# Side-chain changes in a minibinder for the androgen receptor

Our target is the ligand-binding domain of the androgen receptor, a steroid-activated transcription factor, from the lemur Eulemur fulvus collaris. The site is a broad, mostly helical surface where hydrophobic patches lie among charged side chains.

The target sequence: ECQPIFLNVLEAIEPGVVCAGHDNNQPDSFAALLSSLNELGERQLVHVVKWAKALPGFRNLHVDDQMAVIQYSWMGLMVFAMGWRSFTNVNSRMLYFAPDLVFNEYRMHKSRMYSQCVRMRHLSQEFGWLQITPQEFLCMKALLLFSIIPVDGLKNQKFFDELRMNYIKELDRIIACKRKNPTSCSRRFYQLTKLLDSVQPIARELHQFTFDLLIKSHMVSVDFPEMMAEII

Our starting minibinder, 85 residues long: REAELIEEVARFLARLLDSDDDEDDRIVRGASHETRMEAFQRRLAVFVLLHRRAMRRIERDPELANRNSARGAVRAYLRASGRRR

Co-folded model of the target and the binder:
């Protein structure tokens, strides 16, 4: 059998429903949609932190490393989870950001992030095309938390590497559950790594969209001249 | 000012990591919706800029890019376990 203790924990800590607080009686506008996405983003960040600190072994990381992995990975985590909600709730036909904030084609356009939304919908469709199980989803989402290693390194790289390896080991066990063919297991591993590695480009595009909006507001150039100089 | 904002985000995350479920809502709440959203936008700017900086540096180093990738991590795992790919 699979490792029921590990999977039971992942199932138990999975965040519940998070609403955006969006007023669906108002006409769709860029300002209203973005305001609701920002509200949802804040609410989701809180839930990501709650979820992360309950993950098996997460508190073994140096506290600075705990903050760093959340800081770099939370957008990708939200994208991955949103893709799963879209798949399970609406068969990937719309983007299920929240029960009260579902994006149809019109909203994707009005938000001015249509191309990013198309990429997120494609990710959501991959869950169906690859027949991703809930157990695979839960373990893959946990692995995304450990997907970006800062260039400057971590305070305790050894604990991070060990934790990441243990989560990969757990995914291996989930793949091997009821599979007897080593070639089939290897093919599945490859499929899942491709899916996982597809998240970062989407997160990068969302960060670029957010960056462009911050520049238009002039908030970034006033508050962050050193980082702006590095990027430009 | 930039270093101060980065430290502010670090303190915010540290408070969330140390809090319980009820306290989390209180940590993010401000005096008004507009004030709370302004604070979130500043934190978001820090997240975005730090992420962009990290990604640019990783993209310039193929070994870092490989280690960060799920494919690279799984290949390393399989080699350590004696199962070649």
């Amino acid at each position: 059998e699979c490792q029921p203790i590990f999977l039971n924990v992942l199932e138990a800590i999975e965040p519940g429903v998070v609403c955006a607080g969006h007023d669906n009686n108002q006409p769709d506008s860029f300002a209203a949609l973005l305001s609701s996405l920002n509200e949802l983003g804040e609410r989701q960040l809180v839930h990501v932190v709650k979820w992360a600190k309950a993950l098996p072994g997460f508190r073994n990381l140096h506290v600075d490393d705990q903050m760093a992995v959340i800081q770099y990975s939370w957008m990708g985590l939200m994208v991955f989870a949103m893709g799963w909600r879209s798949f399970t709730n609406v068969n990937s036909r719309m983007l299920y950001f929240a029960p009260d904030l579902v994006f149809n084609e019109y909203r994707m356009h009005k938000s001015r992030m249509y191309s990013q939304c198309v990429r997120m919908r494609h990710l959501s469709q991959e869950f169906g095309w690859l027949q991703i199980t809930p157990q695979e989803f839960l373990c893959m989402k946990a692995l995304l938390l450990f997907s970006i290693i800062p260039v400057d390194g971590l305070k305790n790289q050894k604990f991070f590497d060990e934790l990441r390896m243990n989560y990969i080991k757990e995914l291996d066990r989930i793949i091997a559950c009821k599979r007897k063919n080593p070639t089939s297991c290897s093919r599945r591993f490859y499929q899942l790594t491709k899916l996982l590695d597809s998240v970062q480009p989407i997160a990068r595009e969302l960060h670029q969209f957010t960056f462009d909006l911050l520049i238009k507001s002039h908030m970034v150039s006033v508050d962050f001249p050193e980082m702006m100089a590095e990027i430009i | 000012r930039e270093a101060e904002l980065i430290e502010e985000v670090a303190r915010f995350l540290a408070r969330l990591l140390d809090s319980d479920d009820d306290e989390d809502d209180r940590i993010v709440r401000g005096a008004s919706h507009e004030t709370r959203m302004e604070a979130f936008q500043r934190r978001l700017a820090v997240f975005v800029l730090l992420h962009r900086r990290a990604m640019r540096r990783i993209e310039r180093d193929p070994e870092l890019a490989n280690r960060n990738s799920a494919r690279g991590a799984v290949r390393a795992y399989l080699r350590a376990s004696g199962r070649r790919r």

Every structure and outcome here comes from computation, not from experiment. Changes are always in the binder, and each mutant is built on and compared with the best so far, the working design.

1. We begin with L50I+H51S+Y77K. Predicted affinity: far worse. In helix 3, I50 leaves target M227, and S51 loses histidine's hydrogen bond to target Q200. In helix 5, K77 forms a salt bridge with target D172 but gives up target F189. Losing two rings may be costly, though we cannot divide the blame.

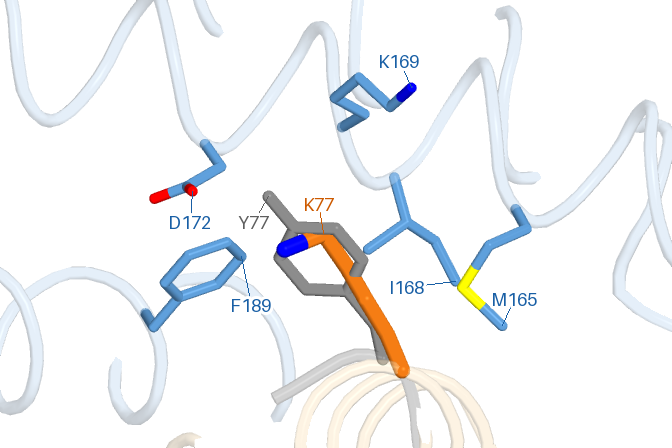
Y77K, old side chain gray and new orange, with target M165, I168, K169, D172 and F189 in blue. Throughout, dashed lines are the polar contacts of just the one model drawn; the discussion ignores those that don't recur across predictions.

2. What R1S does to modelled binding is leave it about as is. The binder's first residue loses its salt bridge to target D223, so that pairing seems dispensable. We keep the starting design.

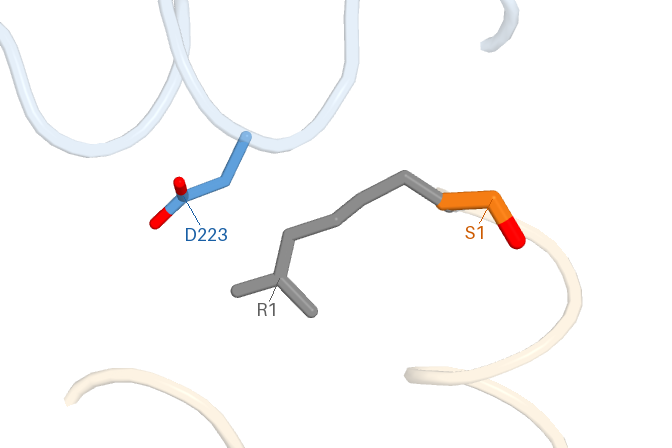
R1S beside target D223.

3. With L16I+V48Y+L64Y, the computed interaction is essentially undisturbed. I16 in helix 1 adds contact with target V46, while the tyrosines hydrogen-bond to target Q208 and the backbone of target I149. These extra contacts bring no net gain, and we leave them behind.

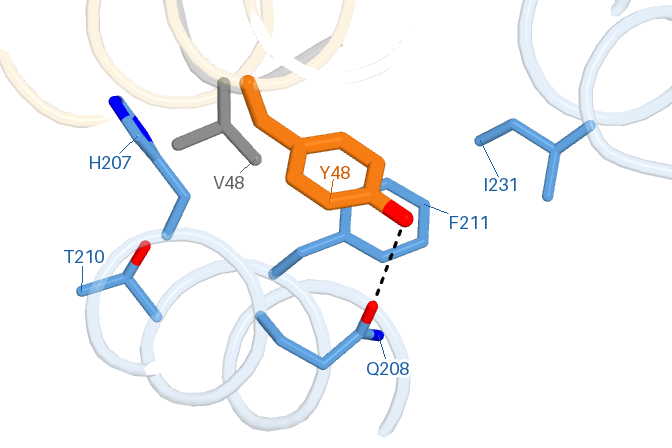
V48Y among target H207, Q208, F211 and I231.

4. Next is R1S+V48A. Predicted affinity: slightly improved. A48 in helix 3 still meets target H207 and F211, but no longer T210. Since R1S alone is neutral, the smaller side chain at 48 probably helps, perhaps by letting the helix settle. Both changes enter the working design.

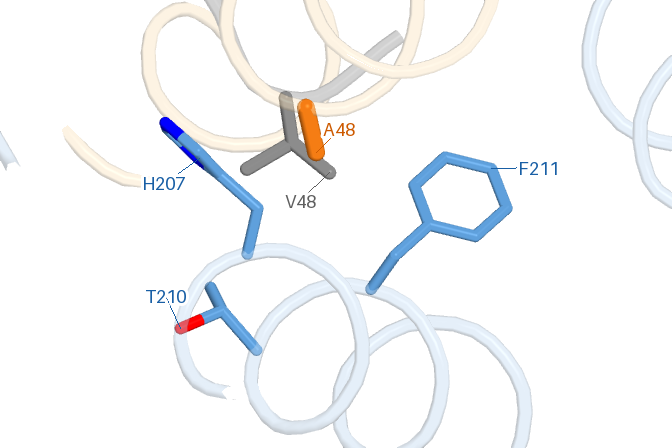
V48A with target H207, T210 and F211.

5. What A45I+L49R does to predicted binding is very little. In helix 3, I45 exchanges target F224 for a hydrophobic patch including F211, L214 and I215. R49 gains a salt bridge to target E230 as binder R53 loses its own, possibly an even trade. Neither change is kept.

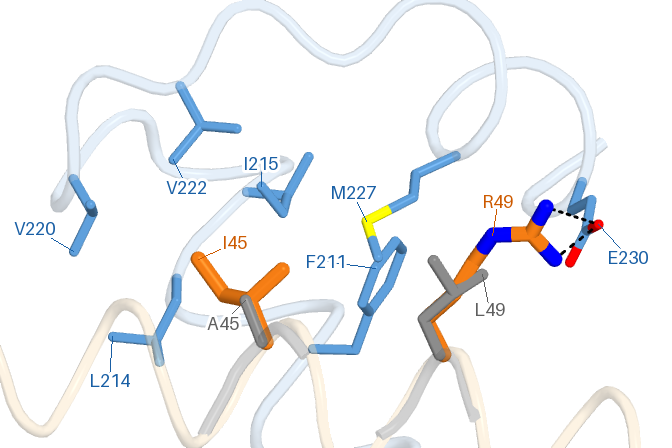
A45I+L49R with target F211, L214, I215, M227 and E230.

6. Due to D24I+R57A+R75D, the modelled interaction is reinforced. I24 in helix 2 stays against target K50, which now pairs with binder D25. A57 keeps target V151 but loses a salt bridge to target D152, and position 75 has no steady partner before or after. The contacts single out no cause; all three changes go forward.

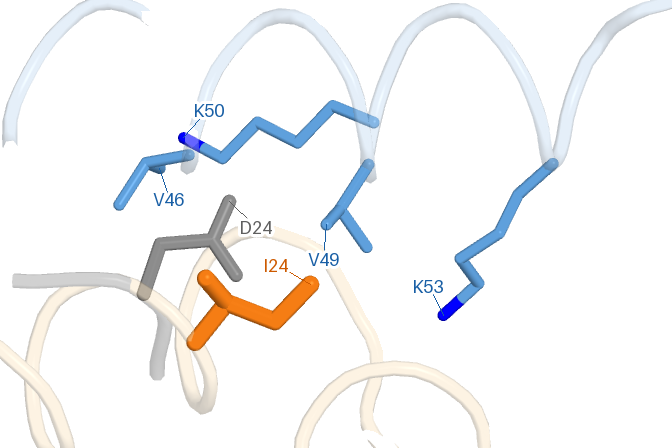
D24I near target V46, V49, K50 and K53.

7. Now H33R+A45L+R52E, all in helix 3. Expected affinity: maintained. R33 forms a salt bridge with target E39, L45 reaches target L214 and I215, and the charge reversal at 52 switches partners from target E230 to R204. Either charge apparently finds a match here. The working design stands.

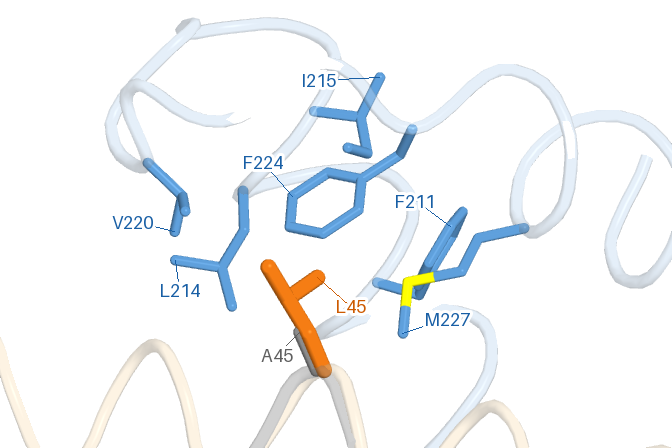
A45L among target F211, L214, I215, V220 and F224.

8. What L13Y+L16W+L44Y does to computed binding is weaken it. In helix 1, both new rings reach target L45, and position 13 loses target Q71. Y44 in helix 3 remains against target W74 and adds I231. Three aromatics may crowd surfaces that leucine already fits, and we retain the leucines.

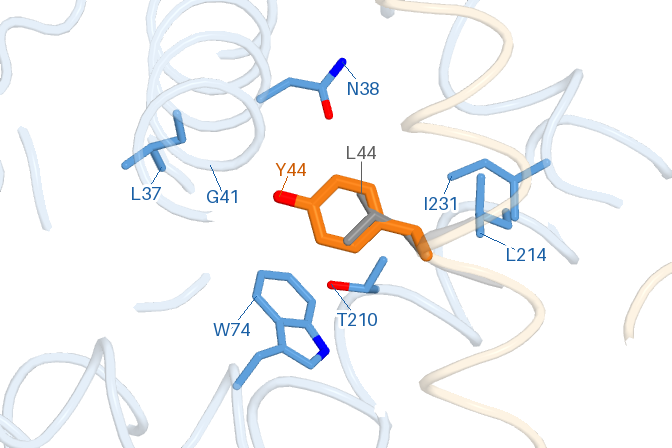
L44Y with target W74, T210 and I231.

9. With R56K, the predicted interaction is about the same. This helix 3 position swaps its salt bridge with target E230 for a hydrogen bond to that residue's backbone, seemingly a comparable contact. Arginine stays.

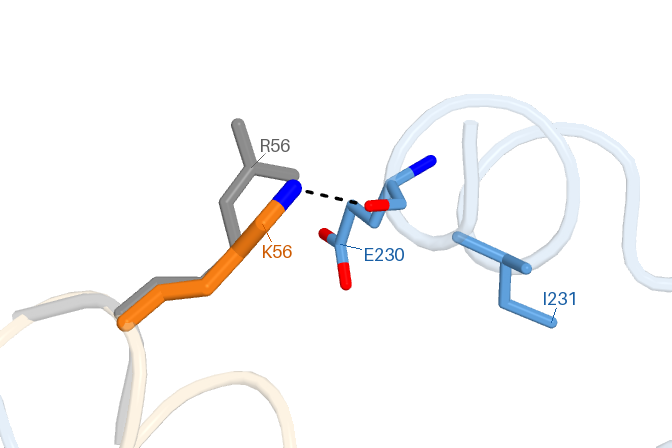
R56K beside target E230 and I231.

10. Here is M55A. Modelled affinity: maintained. Methionine in helix 3 lies against target I148 and R204, whereas alanine only grazes R204. The long side chain apparently contributes little, though it remains in the working design.

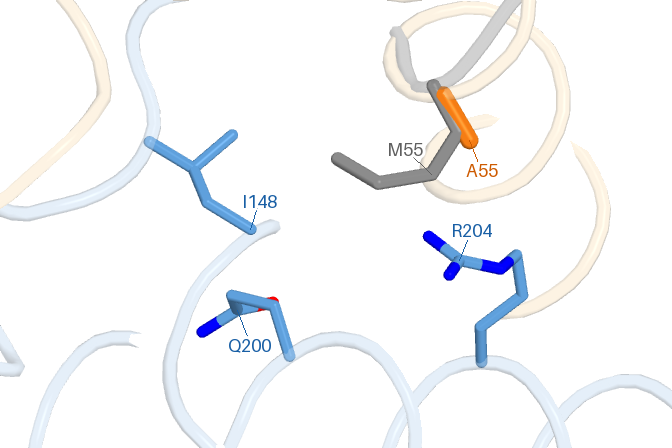
M55A with target I148, Q200 and R204.

11. I24W+A76V is predicted to weaken binding. Position 24 shifts from target K50 to V46, and binder D25 loses its salt bridge to that lysine. Position 76 only brushes target M165 either way. That casts suspicion on tryptophan without isolating it, and we drop both.

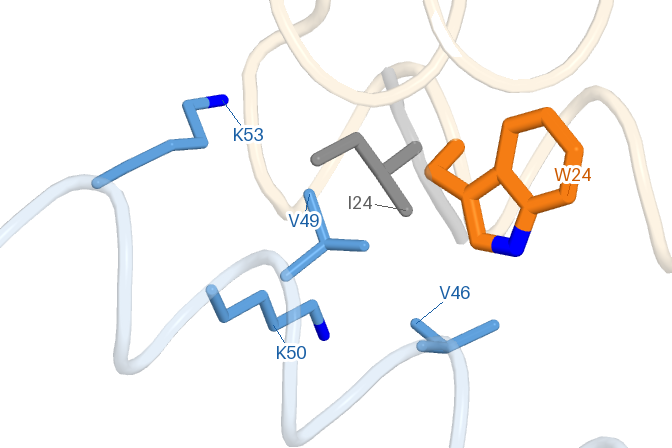
I24W near target V46, V49, K50 and K53.

12. Under S19Q+V74F, the computed interaction holds steady. Loop position 19 hydrogen-bonds to target K53 through its backbone, which glutamine does too. In helix 5, phenylalanine meets target F189 and T193, just as valine does. We adopt neither.

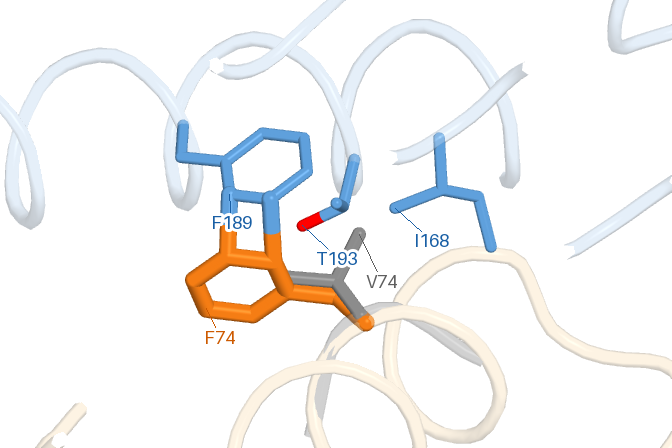
V74F with target I168, F189 and T193.

13. We turn to R29F. Predicted affinity: slightly improved. Arginine here in helix 2 has no stable target contact, while phenylalanine rests against target E42, R43 and V46. The ring plausibly covers the valine and the carbon stems of its charged neighbours. F29 joins the working design.

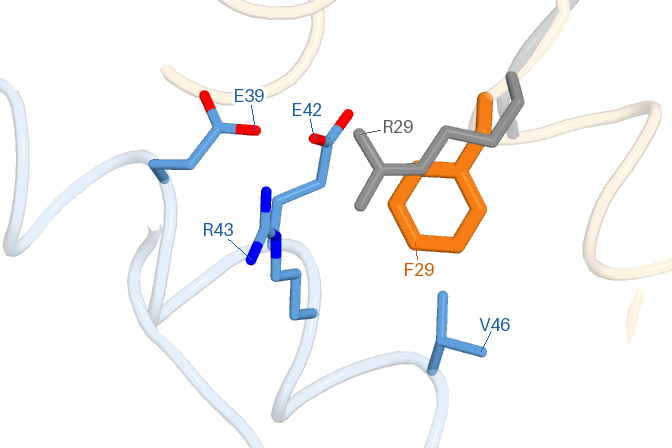
R29F with target E39, E42, R43 and V46.

14. What D21Y does to expected binding is leave it much as it is. Tyrosine in helix 2 keeps contact with target K50 and hydrogen-bonds to its backbone, but binder I24 loses target V46, perhaps offsetting the gain. Aspartate stays.

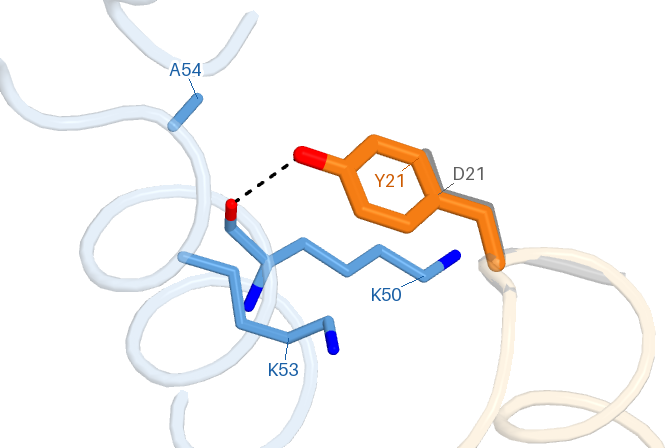
D21Y beside target K50, K53 and A54.

15. Due to A70L, the modelled interaction is undermined. Alanine at the start of helix 5 sits against target T193 and L196, its backbone hydrogen-bonded to target D197. Leucine reaches target L143, S147 and R164 but loses T193 and that bond. Its branched side chain may displace the helix, so we keep alanine.

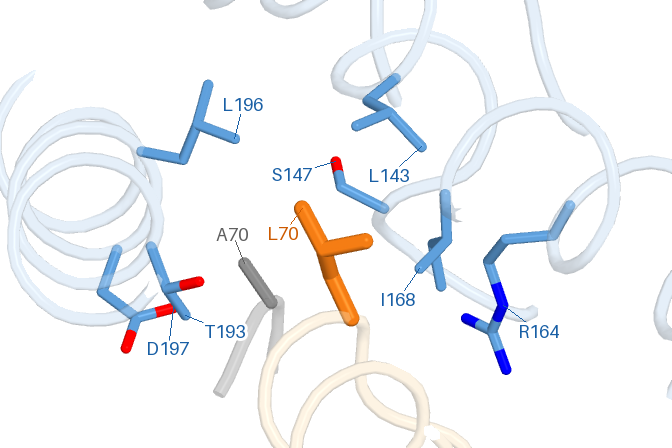
A70L among target L143, S147, R164, T193, L196 and D197.

16. Consider A10R+R52E+R56A. Computed affinity: maintained. Position 10 in helix 1 stays at the fringe of the interface. Positions 52 and 56 both lose salt bridges to target E230, while E52 engages target R204 and Q208, which may compensate. Nothing goes forward.

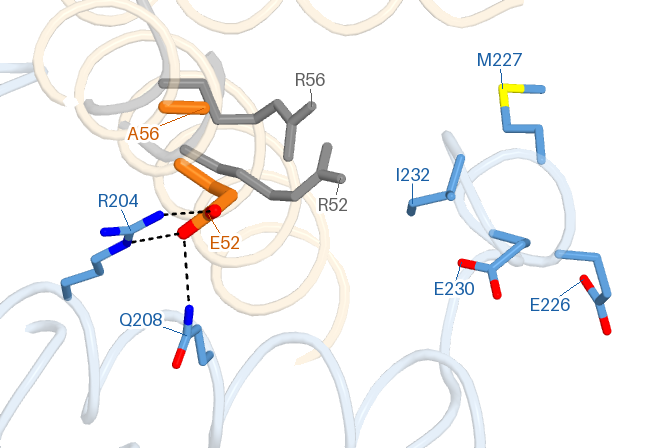
R52E+R56A with target R204, Q208 and E230.

17. R56A+A70M leaves predicted binding about where it is. A56 gives up target E230. M70 adds target S147 while preserving contact with T193 and the backbone bond to D197. Its flexible, unbranched chain may fit where leucine's does not, suggesting that shape matters more than size. The working design is unchanged.

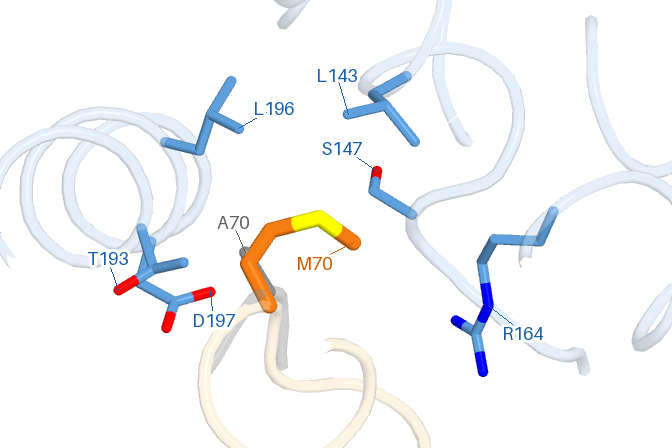
A70M among target S147, T193, L196 and D197.

18. With R67D, the expected interaction is undisturbed. This helix 4 position hydrogen-bonds to target R164 through its backbone in both versions, probably explaining why reversing the charge matters so little. We retain arginine.

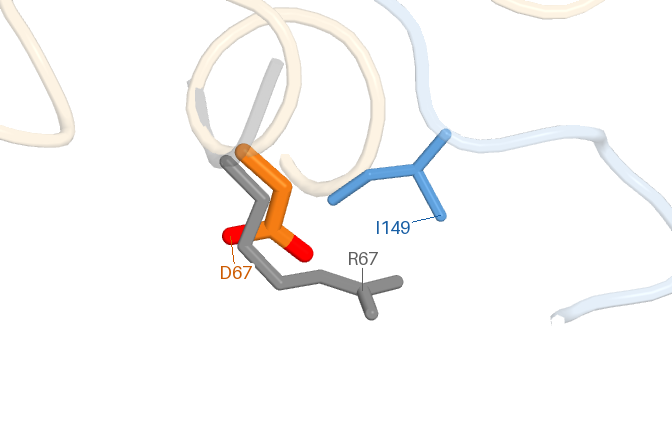
R67D near target I149.

19. Now take E2R+A73S. Predicted affinity: maintained. R2 in helix 1 leaves target F224 for a salt bridge with target E230, and S73 in helix 5 hydrogen-bonds to target R164. Some packing is lost elsewhere, perhaps cancelling these additions. Neither change is kept.

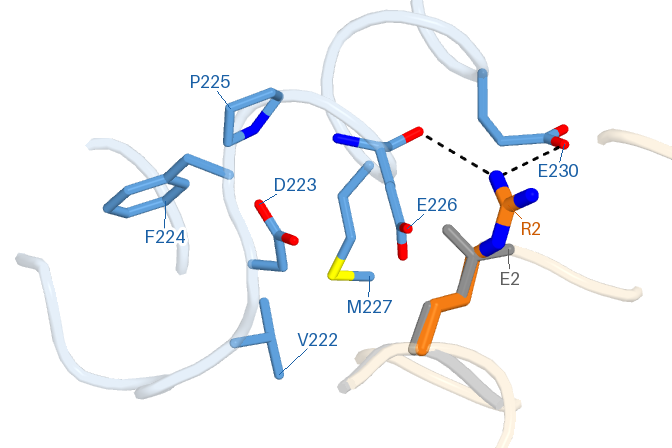
E2R with target F224, E226 and E230.

The best design overall is mutant 13, which carries R1S+D24I+R29F+V48A+R57A+R75D. It is predicted to bind far better than the start, and its interface is modelled with confidence.

Its sequence: SEAELIEEVARFLARLLDSDDDEIDRIVFGASHETRMEAFQRRLAVFALLHRRAMRAIERDPELANRNSARGAVDAYLRASGRRR

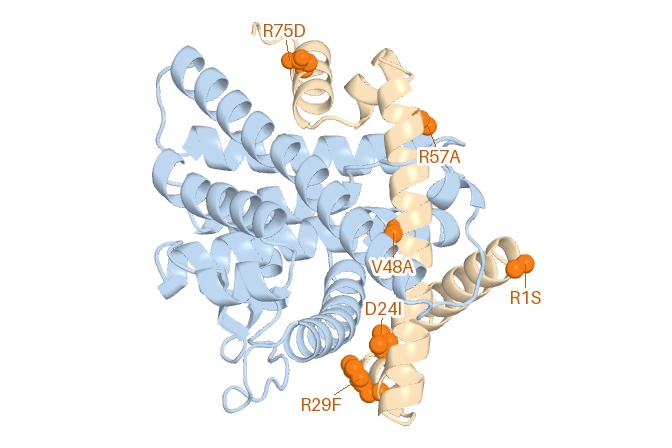
The whole final complex, target pale blue and binder pale orange, with side chains that differ from the start as orange spheres.

So what does this target want? The predictions favor a largely hydrophobic face on binder helix 3: F40, L44 and F47 around target W74, a small A48 against target H207 and F211, and H51 supplying a hydrogen bond to target Q200. On helix 2, they favor nonpolar I24 and aromatic F29 near target V46, with binder D25 paired to target K50. On helix 5, they favor a residue at 70 that preserves the backbone bond to target D197, and Y77 spanning target D172 and F189. Support for binder positions 24, 44, 51 and 77 comes from combined changes, and for 25, 40 and 47 from contacts alone.

The predictions argue against leucine at 70 and against three combinations: aromatics at 13, 16 and 44, the bulkier pair I24W+A76V, and above all L50I+H51S+Y77K. Trading salt bridges around target E230 or adding hydrogen bonds generally leaves predicted binding level, so side chains that fit without disturbing existing contacts look like the better investment.